Researcher: How does a small helical binder grip a surface where exposed hydrophobic side chains lie among lysines and arginines? It has to cover the greasy parts while accommodating the charges. The target is a DsrE family protein from Desulfurobacterium.

Target sequence: MKLAVVVGTNEVKRMRSALKFVNAAVTDSEVKLFILGECFKDKILDVEELHLKEAIESFLERGGKIYTCGTCIVVKKFIKDGEEGVCPLSTMEDLYEIIKWADKVIYF

Starting minibinder: DEFERIIRRFIEDFIEDDEDDFEDLLSAFAGILSNSDEEDIRIVASVLADFYGDYDEEEFLNLLLN

In silico complex, binder last:
């Protein structure tokens, strides 16, 4: 199955849930995670929280792909430049192409 | 079914995290299922009923559709 997961929130609990979901899916599916550029508002996610870092690293290690607009600093704090599976300059056109690619789209 | 397996694994991980409670789980599924078809919503309701014996499948279905 080709699964697209889109995160449109800056809440830590919602991001954690999305990461749990993509890690649950990536063992059986091709998974692309798109994080919208408005994921920060008045809060900075604790990007050094061990649970979030481990979840991102696990997802990428299992072949997951992460796409962000250039304005989502959460992913930049978790992932070093040039890390495989991260596309930090993604656009809304890229999101549209991911949605067309997917068999299912899940929005958090 | 791939989707059912994903849902079961997701709920198992959610239960293992003592920081998350039942209302947070329902909130996550409400967002997840906002664009899902009825078959997928029923799969989620069925799996939830297997893990949380306090509600049956129809009760979970009503919770997810609110």
């Amino acid at each position: 199955m080709k699964l697209a997961v889109v995160v449109g929130t800056n809440e830590v609990k919602r991001m954690r849930s999305a990461l749990k979901f993509v890690n649950a899916a990536v063992t059986d599916s091709e998974v692309k995670l798109f994080i919208l550029g408005e994921c920060f508002k008045d809060k900075i996610l604790d990007v050094e929280e061990l649970h979030l870092k481990e979840a991102i690293e696990s997802f990428l290690e299992r072949g997951g792909k992460i796409y962000t607009c250039g304005t989502c600093i959460v992913v930049k704090k978790f992932i070093k430049d040039g890390e495989e599976g991260v596309c930090p300059l993604s656009t809304m056109e890229d999101l549209y192409e991911i949605i067309k690619w997917a068999d299912k789209v899940i929005y958090f | 079914d791939e989707f059912e397996r994903i849902i079961r694994r997701f709920i198992e991980d959610f239960i293992e995290d003592d920081e998350d409670d039942f209302e947070d789980l329902l909130s996550a599924f409400a967002g997840i299922l906002s664009n899902s078809d009825e078959e997928d919503i029923r799969i989620v309701a069925s799996v939830l009923a297997d893990f949380y014996g306090d509600y049956d499948e129809e009760e979970f279905l009503n919770l997810l559709l609110n």

Modeller: All structures and outcomes here are computed, and none is measured. The binder's first helix lays Ile6 and Phe10 against target Phe21, while its second brings Ile32 to target Ile106 and Phe108. Acidic binder residues pair with target Lys13, Arg16, Lys20 and Lys104. Each candidate is compared with the parent, the best design so far.

Researcher: What does R9Y do in the first helix?

Modeller: The modelled interface deteriorates. Binder Arg9 forms a salt bridge with target Asp28 and hydrogen bonds to Thr27 and the backbone of Ala24. Tyrosine keeps only the packing against Ala24, so the lost polar contacts probably explain the cost.

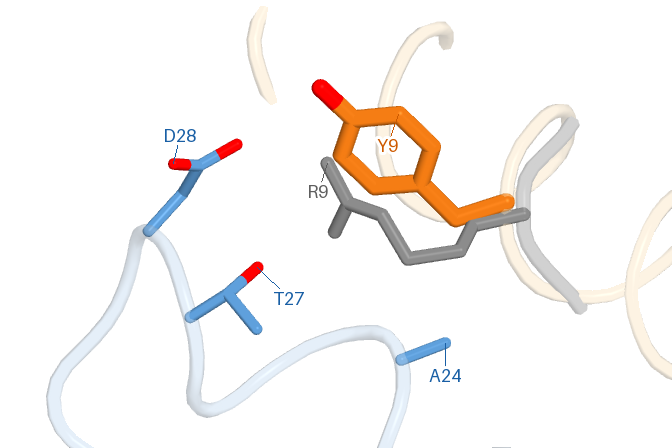
R9Y beside target Ala24, Thr27 and Asp28, with the old side chain gray, the new one orange and target residues blue. Each close-up shows one of several predicted models, with close polar atoms joined by dashes; the text counts only contacts that most of the models share.

Researcher: And E2Q, near the start of that helix?

Modeller: Predicted binding is about the same. Binder Glu2 packs against target Met1 and hydrogen bonds to its backbone. Glutamine trades the packing for a bond to the backbone of target Asp28, with no net benefit.

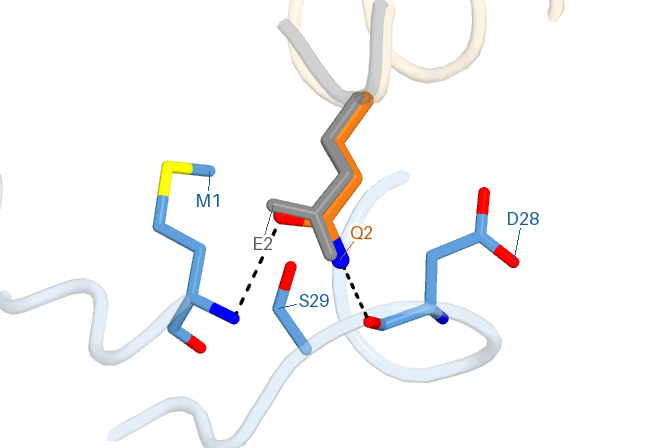
E2Q with target Met1, Asp28 and Ser29.

Researcher: How does R9M fare?

Modeller: It is a poorer predicted binder. Methionine is long and flexible like arginine and still rests on target Ala24, but cannot supply the salt bridge or hydrogen bonds. Shape alone seems insufficient.

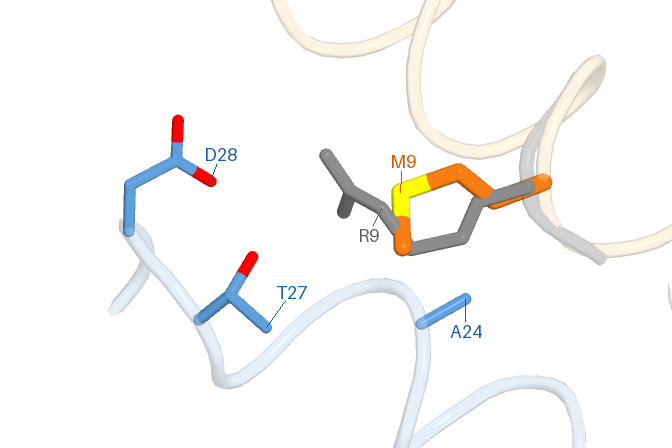
R9M with target Ala24, Thr27 and Asp28.

Researcher: What about R9Y/F14R, both in the first helix?

Modeller: This is expected to be a much weaker binder, with no reliable placement on the target. It falls further than R9Y alone, implicating F14R in this combination. Binder Phe14 lies at the edge of target Ser17 and Lys20, where an arginine might be repelled by the lysine.

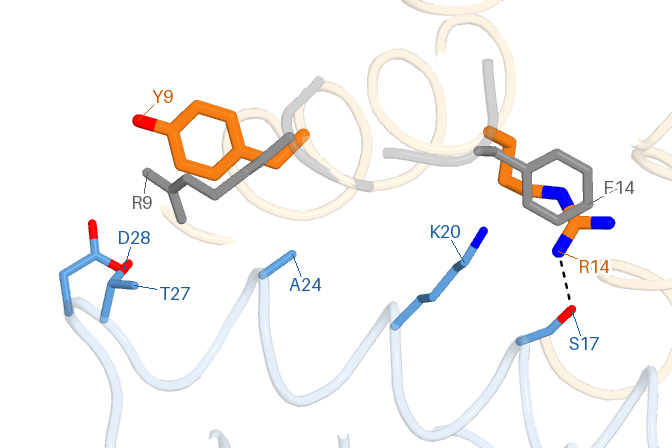
R9Y/F14R with target Ser17, Lys20, Ala24, Thr27 and Asp28.

Researcher: What happens with E19I, in the loop after that helix?

Modeller: The modelled interface holds level. Binder Glu19 gives up its salt bridge with target Arg16, and isoleucine finds no lasting partner. That bridge appears dispensable, perhaps because water competes well for exposed charges.

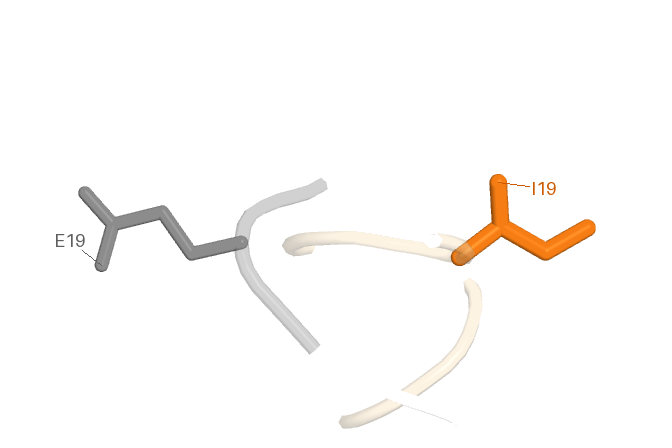
E19I, with the old binder laid onto the new pose and no target residue close enough to draw.

Researcher: And the pair R9E/F14A?

Modeller: The result is a poorer predicted binder. Glutamate retains packing on target Ala24 but loses arginine's polar contacts and puts a like charge near target Asp28. Alanine only grazes target Lys20. This fits the other losses at position 9, though the two mutations cannot be separated.

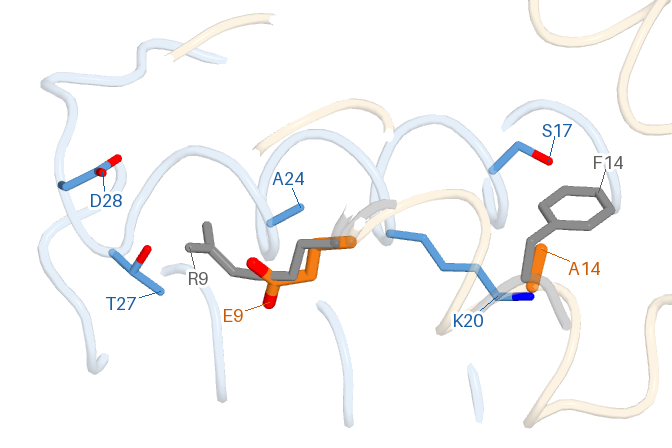
R9E/F14A with target Ser17, Lys20, Ala24, Thr27 and Asp28.

Researcher: Does E2D make a difference?

Modeller: Expected binding hardly moves. The shorter aspartate loses the hydrogen bond and packing at target Met1, suggesting that these contribute little.

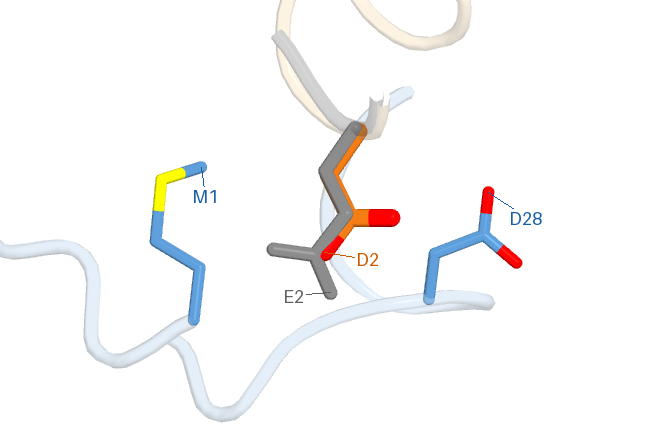
E2D with target Met1 and Asp28.

Researcher: What about G31I, in the second helix?

Modeller: The modelled interface improves, and this candidate becomes the parent. Glycine, having no side chain, scarcely reaches target Arg14 and Tyr107. Isoleucine packs against target Arg14 and Phe108, plausibly filling a gap with nonpolar surface. Nearby, binder Ser36 gains a hydrogen bond to target Lys104, while binder Ser27 loses one to Arg14.

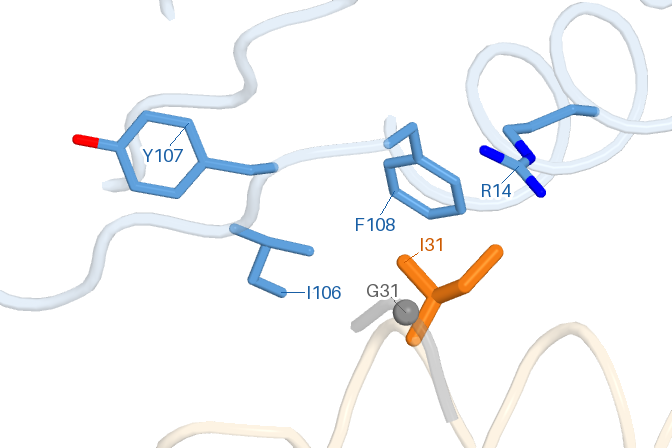
G31I with target Arg14, Ile106, Tyr107 and Phe108.

Researcher: How does D20F/E39S do, changing the loop and the third helix?

Modeller: It is expected to be a much stronger binder, and both mutations pass into the new parent. Binder Asp20 forms salt bridges with target Arg16 and Lys20, whereas phenylalanine packs against both and against Lys13. Lysine and arginine have hydrocarbon stems on which a ring can lie. Binder Asp13 also picks up a salt bridge to target Lys20, and binder Phe14 settles against target Ser17. Position 39 has no steady contact before or after, so D20F is the likelier cause, although it is not isolated.

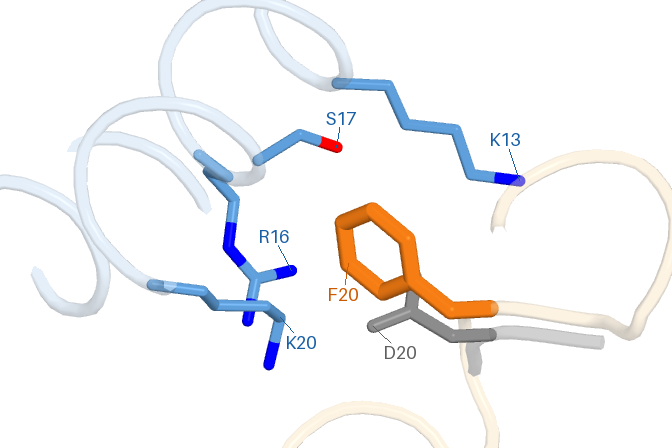
D20F with target Lys13, Arg16, Ser17 and Lys20.

Researcher: What does S27E do in the second helix?

Modeller: The prediction is essentially unchanged. Binder Ser27 has no stable contact in this parent, and glutamate merely brushes target Arg14. Opposite charges come close without forming a salt bridge.

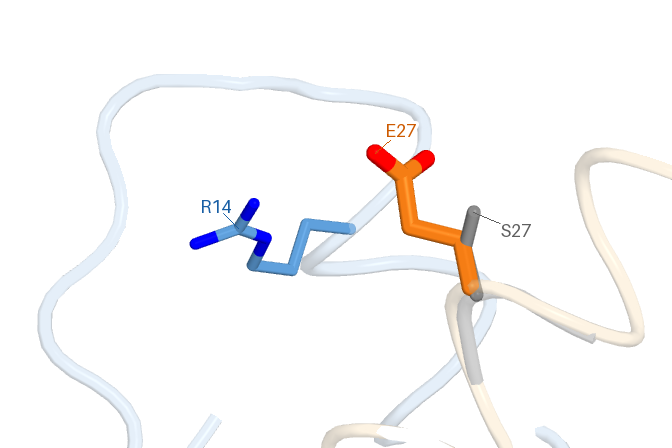
S27E with target Arg14.

Researcher: And E2M/D54E?

Modeller: Predicted binding stays level. Methionine packs on target Met1 and Asp28 in place of glutamate's hydrogen bond, apparently an even trade. Binder position 54, in a loop, makes no lasting target contact with either acid.

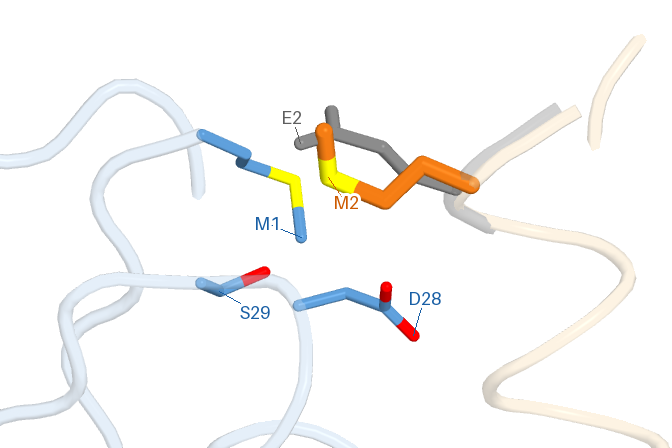
E2M with target Met1, Asp28 and Ser29.

Researcher: What comes of F14S/I32V, spanning the first and second helices?

Modeller: The modelled interface deteriorates. Serine gives up the packing of binder Phe14 on target Ser17 and Lys20. Valine still reaches target Phe21 and Phe108, but misses Ile106. Binder Phe20 also slips off target Lys13 and Arg16. Both mutations remove nonpolar bulk, and either could be responsible.

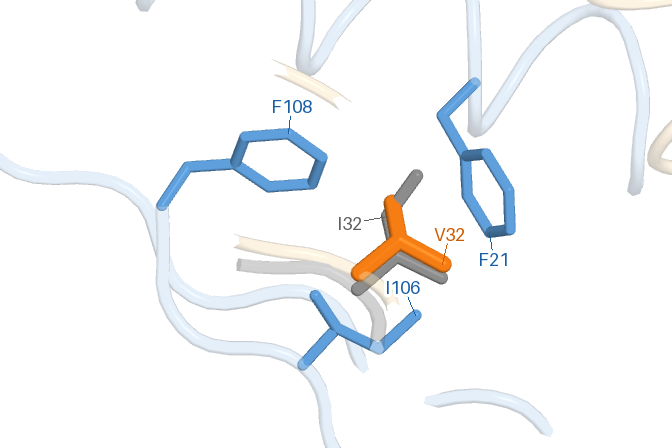
I32V with target Phe21, Ile106 and Phe108.

Researcher: How about E2T?

Modeller: It is a comparable predicted binder. Threonine only skims target Met1, Asp28 and Ser29, so glutamate's hold on Met1 again looks expendable.

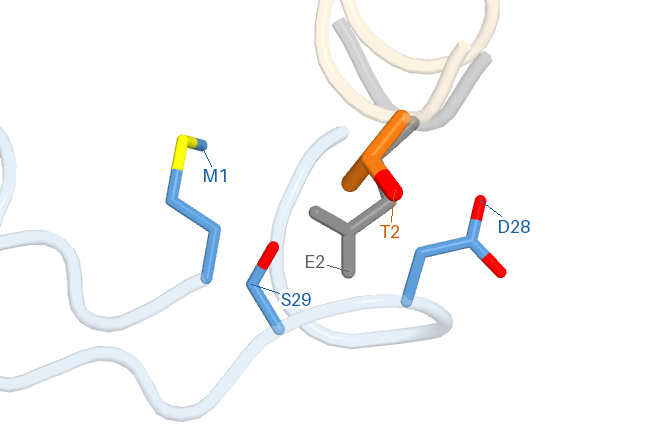
E2T with target Met1, Asp28 and Ser29.

Researcher: And R5H, in the first helix?

Modeller: Expected binding is much as before. Histidine loses the salt bridge from binder Arg5 to target Asp28, while binder Glu19 gains a hydrogen bond to target His51. Binder Arg9 still pairs with Asp28, which may make Arg5 redundant.

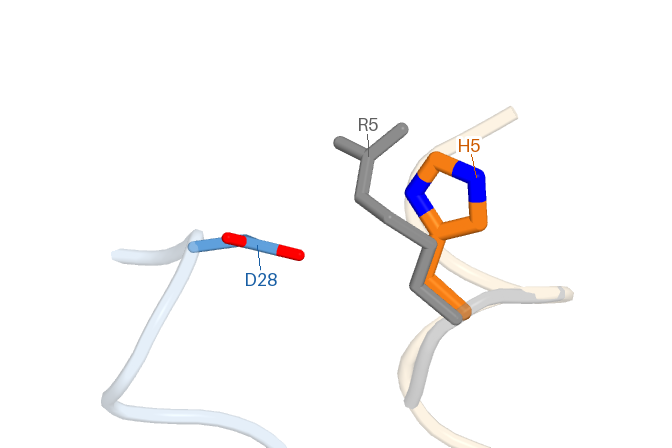
R5H with target Asp28.

Researcher: What does I7L/D24E do, in the first and second helices?

Modeller: The modelled interface deteriorates sharply. Leucine, like isoleucine, just grazes target Phe21, and glutamate keeps aspartate's packing and salt bridge with target Lys13. Elsewhere, binder Phe14 loses target Ser17 and binder Ile32 loses target Phe108, while binder Asn35 gains target Ile106. The helices may shift, but the contacts do not explain so large a drop.

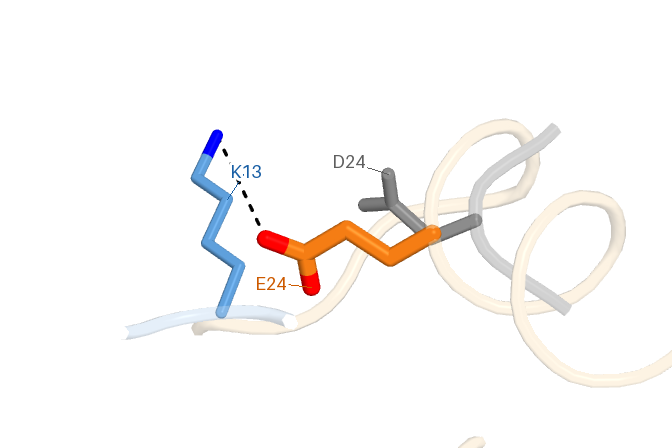
D24E with target Lys13.

Researcher: And I6F/I32S, in the same two helices?

Modeller: It is a far poorer predicted binder, with no dependable bound arrangement. In the parent, binder Ile6 fits against target Phe21, Ala24 and Ala25, and binder Ile32 covers target Phe21, Ile106 and Phe108. A ring may crowd the first spot and serine may leave the second bare, but their shares are unknown.

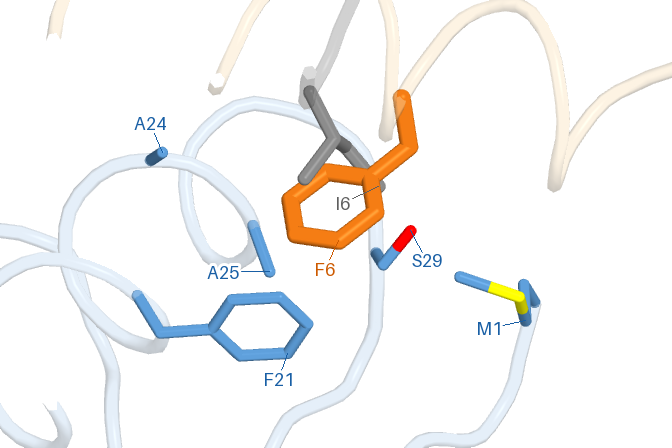
I6F with target Met1, Phe21, Ala24, Ala25 and Ser29.

Researcher: What happens with the neighbouring mutations R5K/I6G?

Modeller: Predicted binding becomes much weaker. Lysine fails to keep the bridge to target Asp28, and glycine abandons target Phe21 and Ala25, hardly reaching Ala24. Since R5H loses the same bridge without penalty, I6G is the likelier cause. Glycine removes packing and tends to destabilize helices.

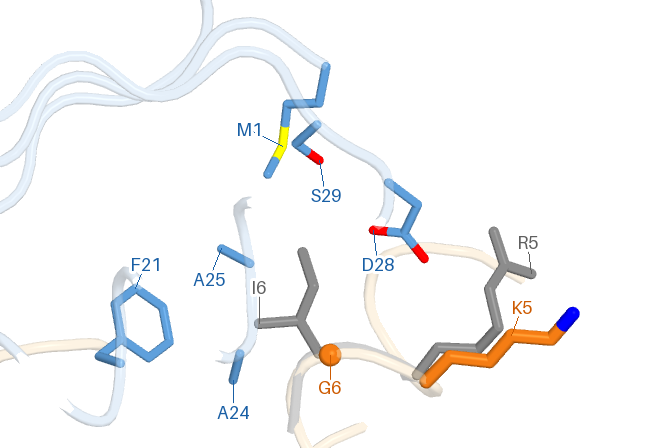
R5K/I6G with target Met1, Phe21, Ala24, Ala25, Asp28 and Ser29.

Researcher: And F20L, in the loop?

Modeller: The modelled interface is about as good as the parent's. Leucine packs on target Lys13 and Lys20, though it no longer reaches Arg16. The position seems to accept a sizeable hydrophobic side chain with or without a ring.

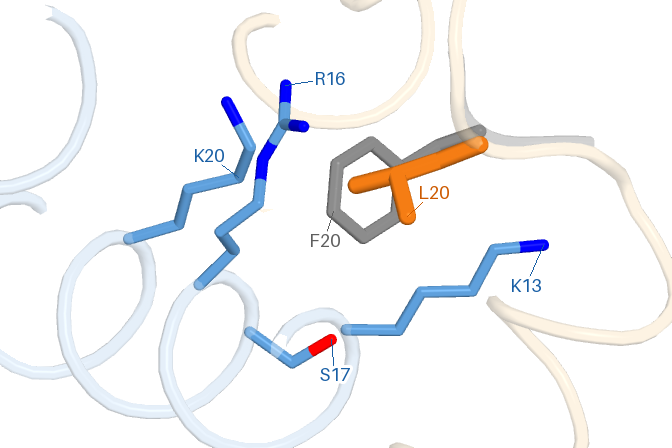
F20L with target Lys13, Arg16, Ser17 and Lys20.

Researcher: Which design is best overall?

Modeller: The parent carrying D20F/G31I/E39S. It is a far better predicted binder than the start, and its interface is modelled with confidence.

Final sequence: DEFERIIRRFIEDFIEDDEFDFEDLLSAFAIILSNSDESDIRIVASVLADFYGDYDEEEFLNLLLN

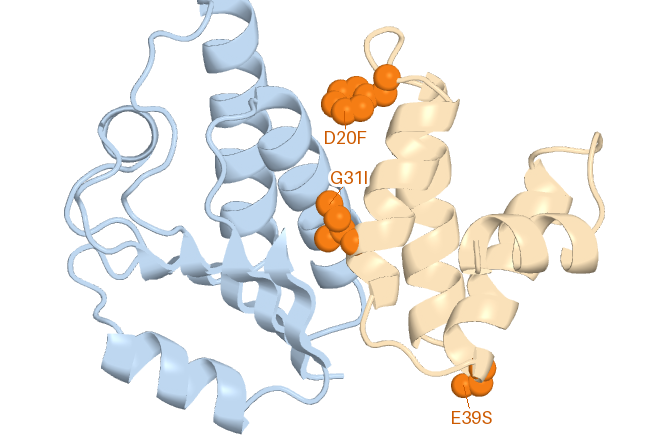
The final complex, with the target pale blue, the binder pale orange and side chains that differ from the start as orange spheres.

Researcher: What does this target want from a binder?

Modeller: The predictions favor fitted hydrophobic packing around target Phe21 and Phe108, supplied by binder Ile6, Phe10, Ile31 and Ile32. They also favor covering the stems of the target's basic residues, with phenylalanine at binder position 14 and phenylalanine or leucine at 20. The evidence for keeping positions 6, 14 and 32, and for replacing Asp20, comes from paired mutations, and Phe10 is untested.

Among polar contacts, the predictions favor binder Arg9, which engages target Ala24, Thr27 and Asp28. Positions 2, 5, 19 and 27 tolerate the single mutations tried. Avoid replacing Arg9, shrinking the hydrophobic contacts or placing arginine at position 14, and do not assume that conservative swaps such as I7L/D24E are harmless.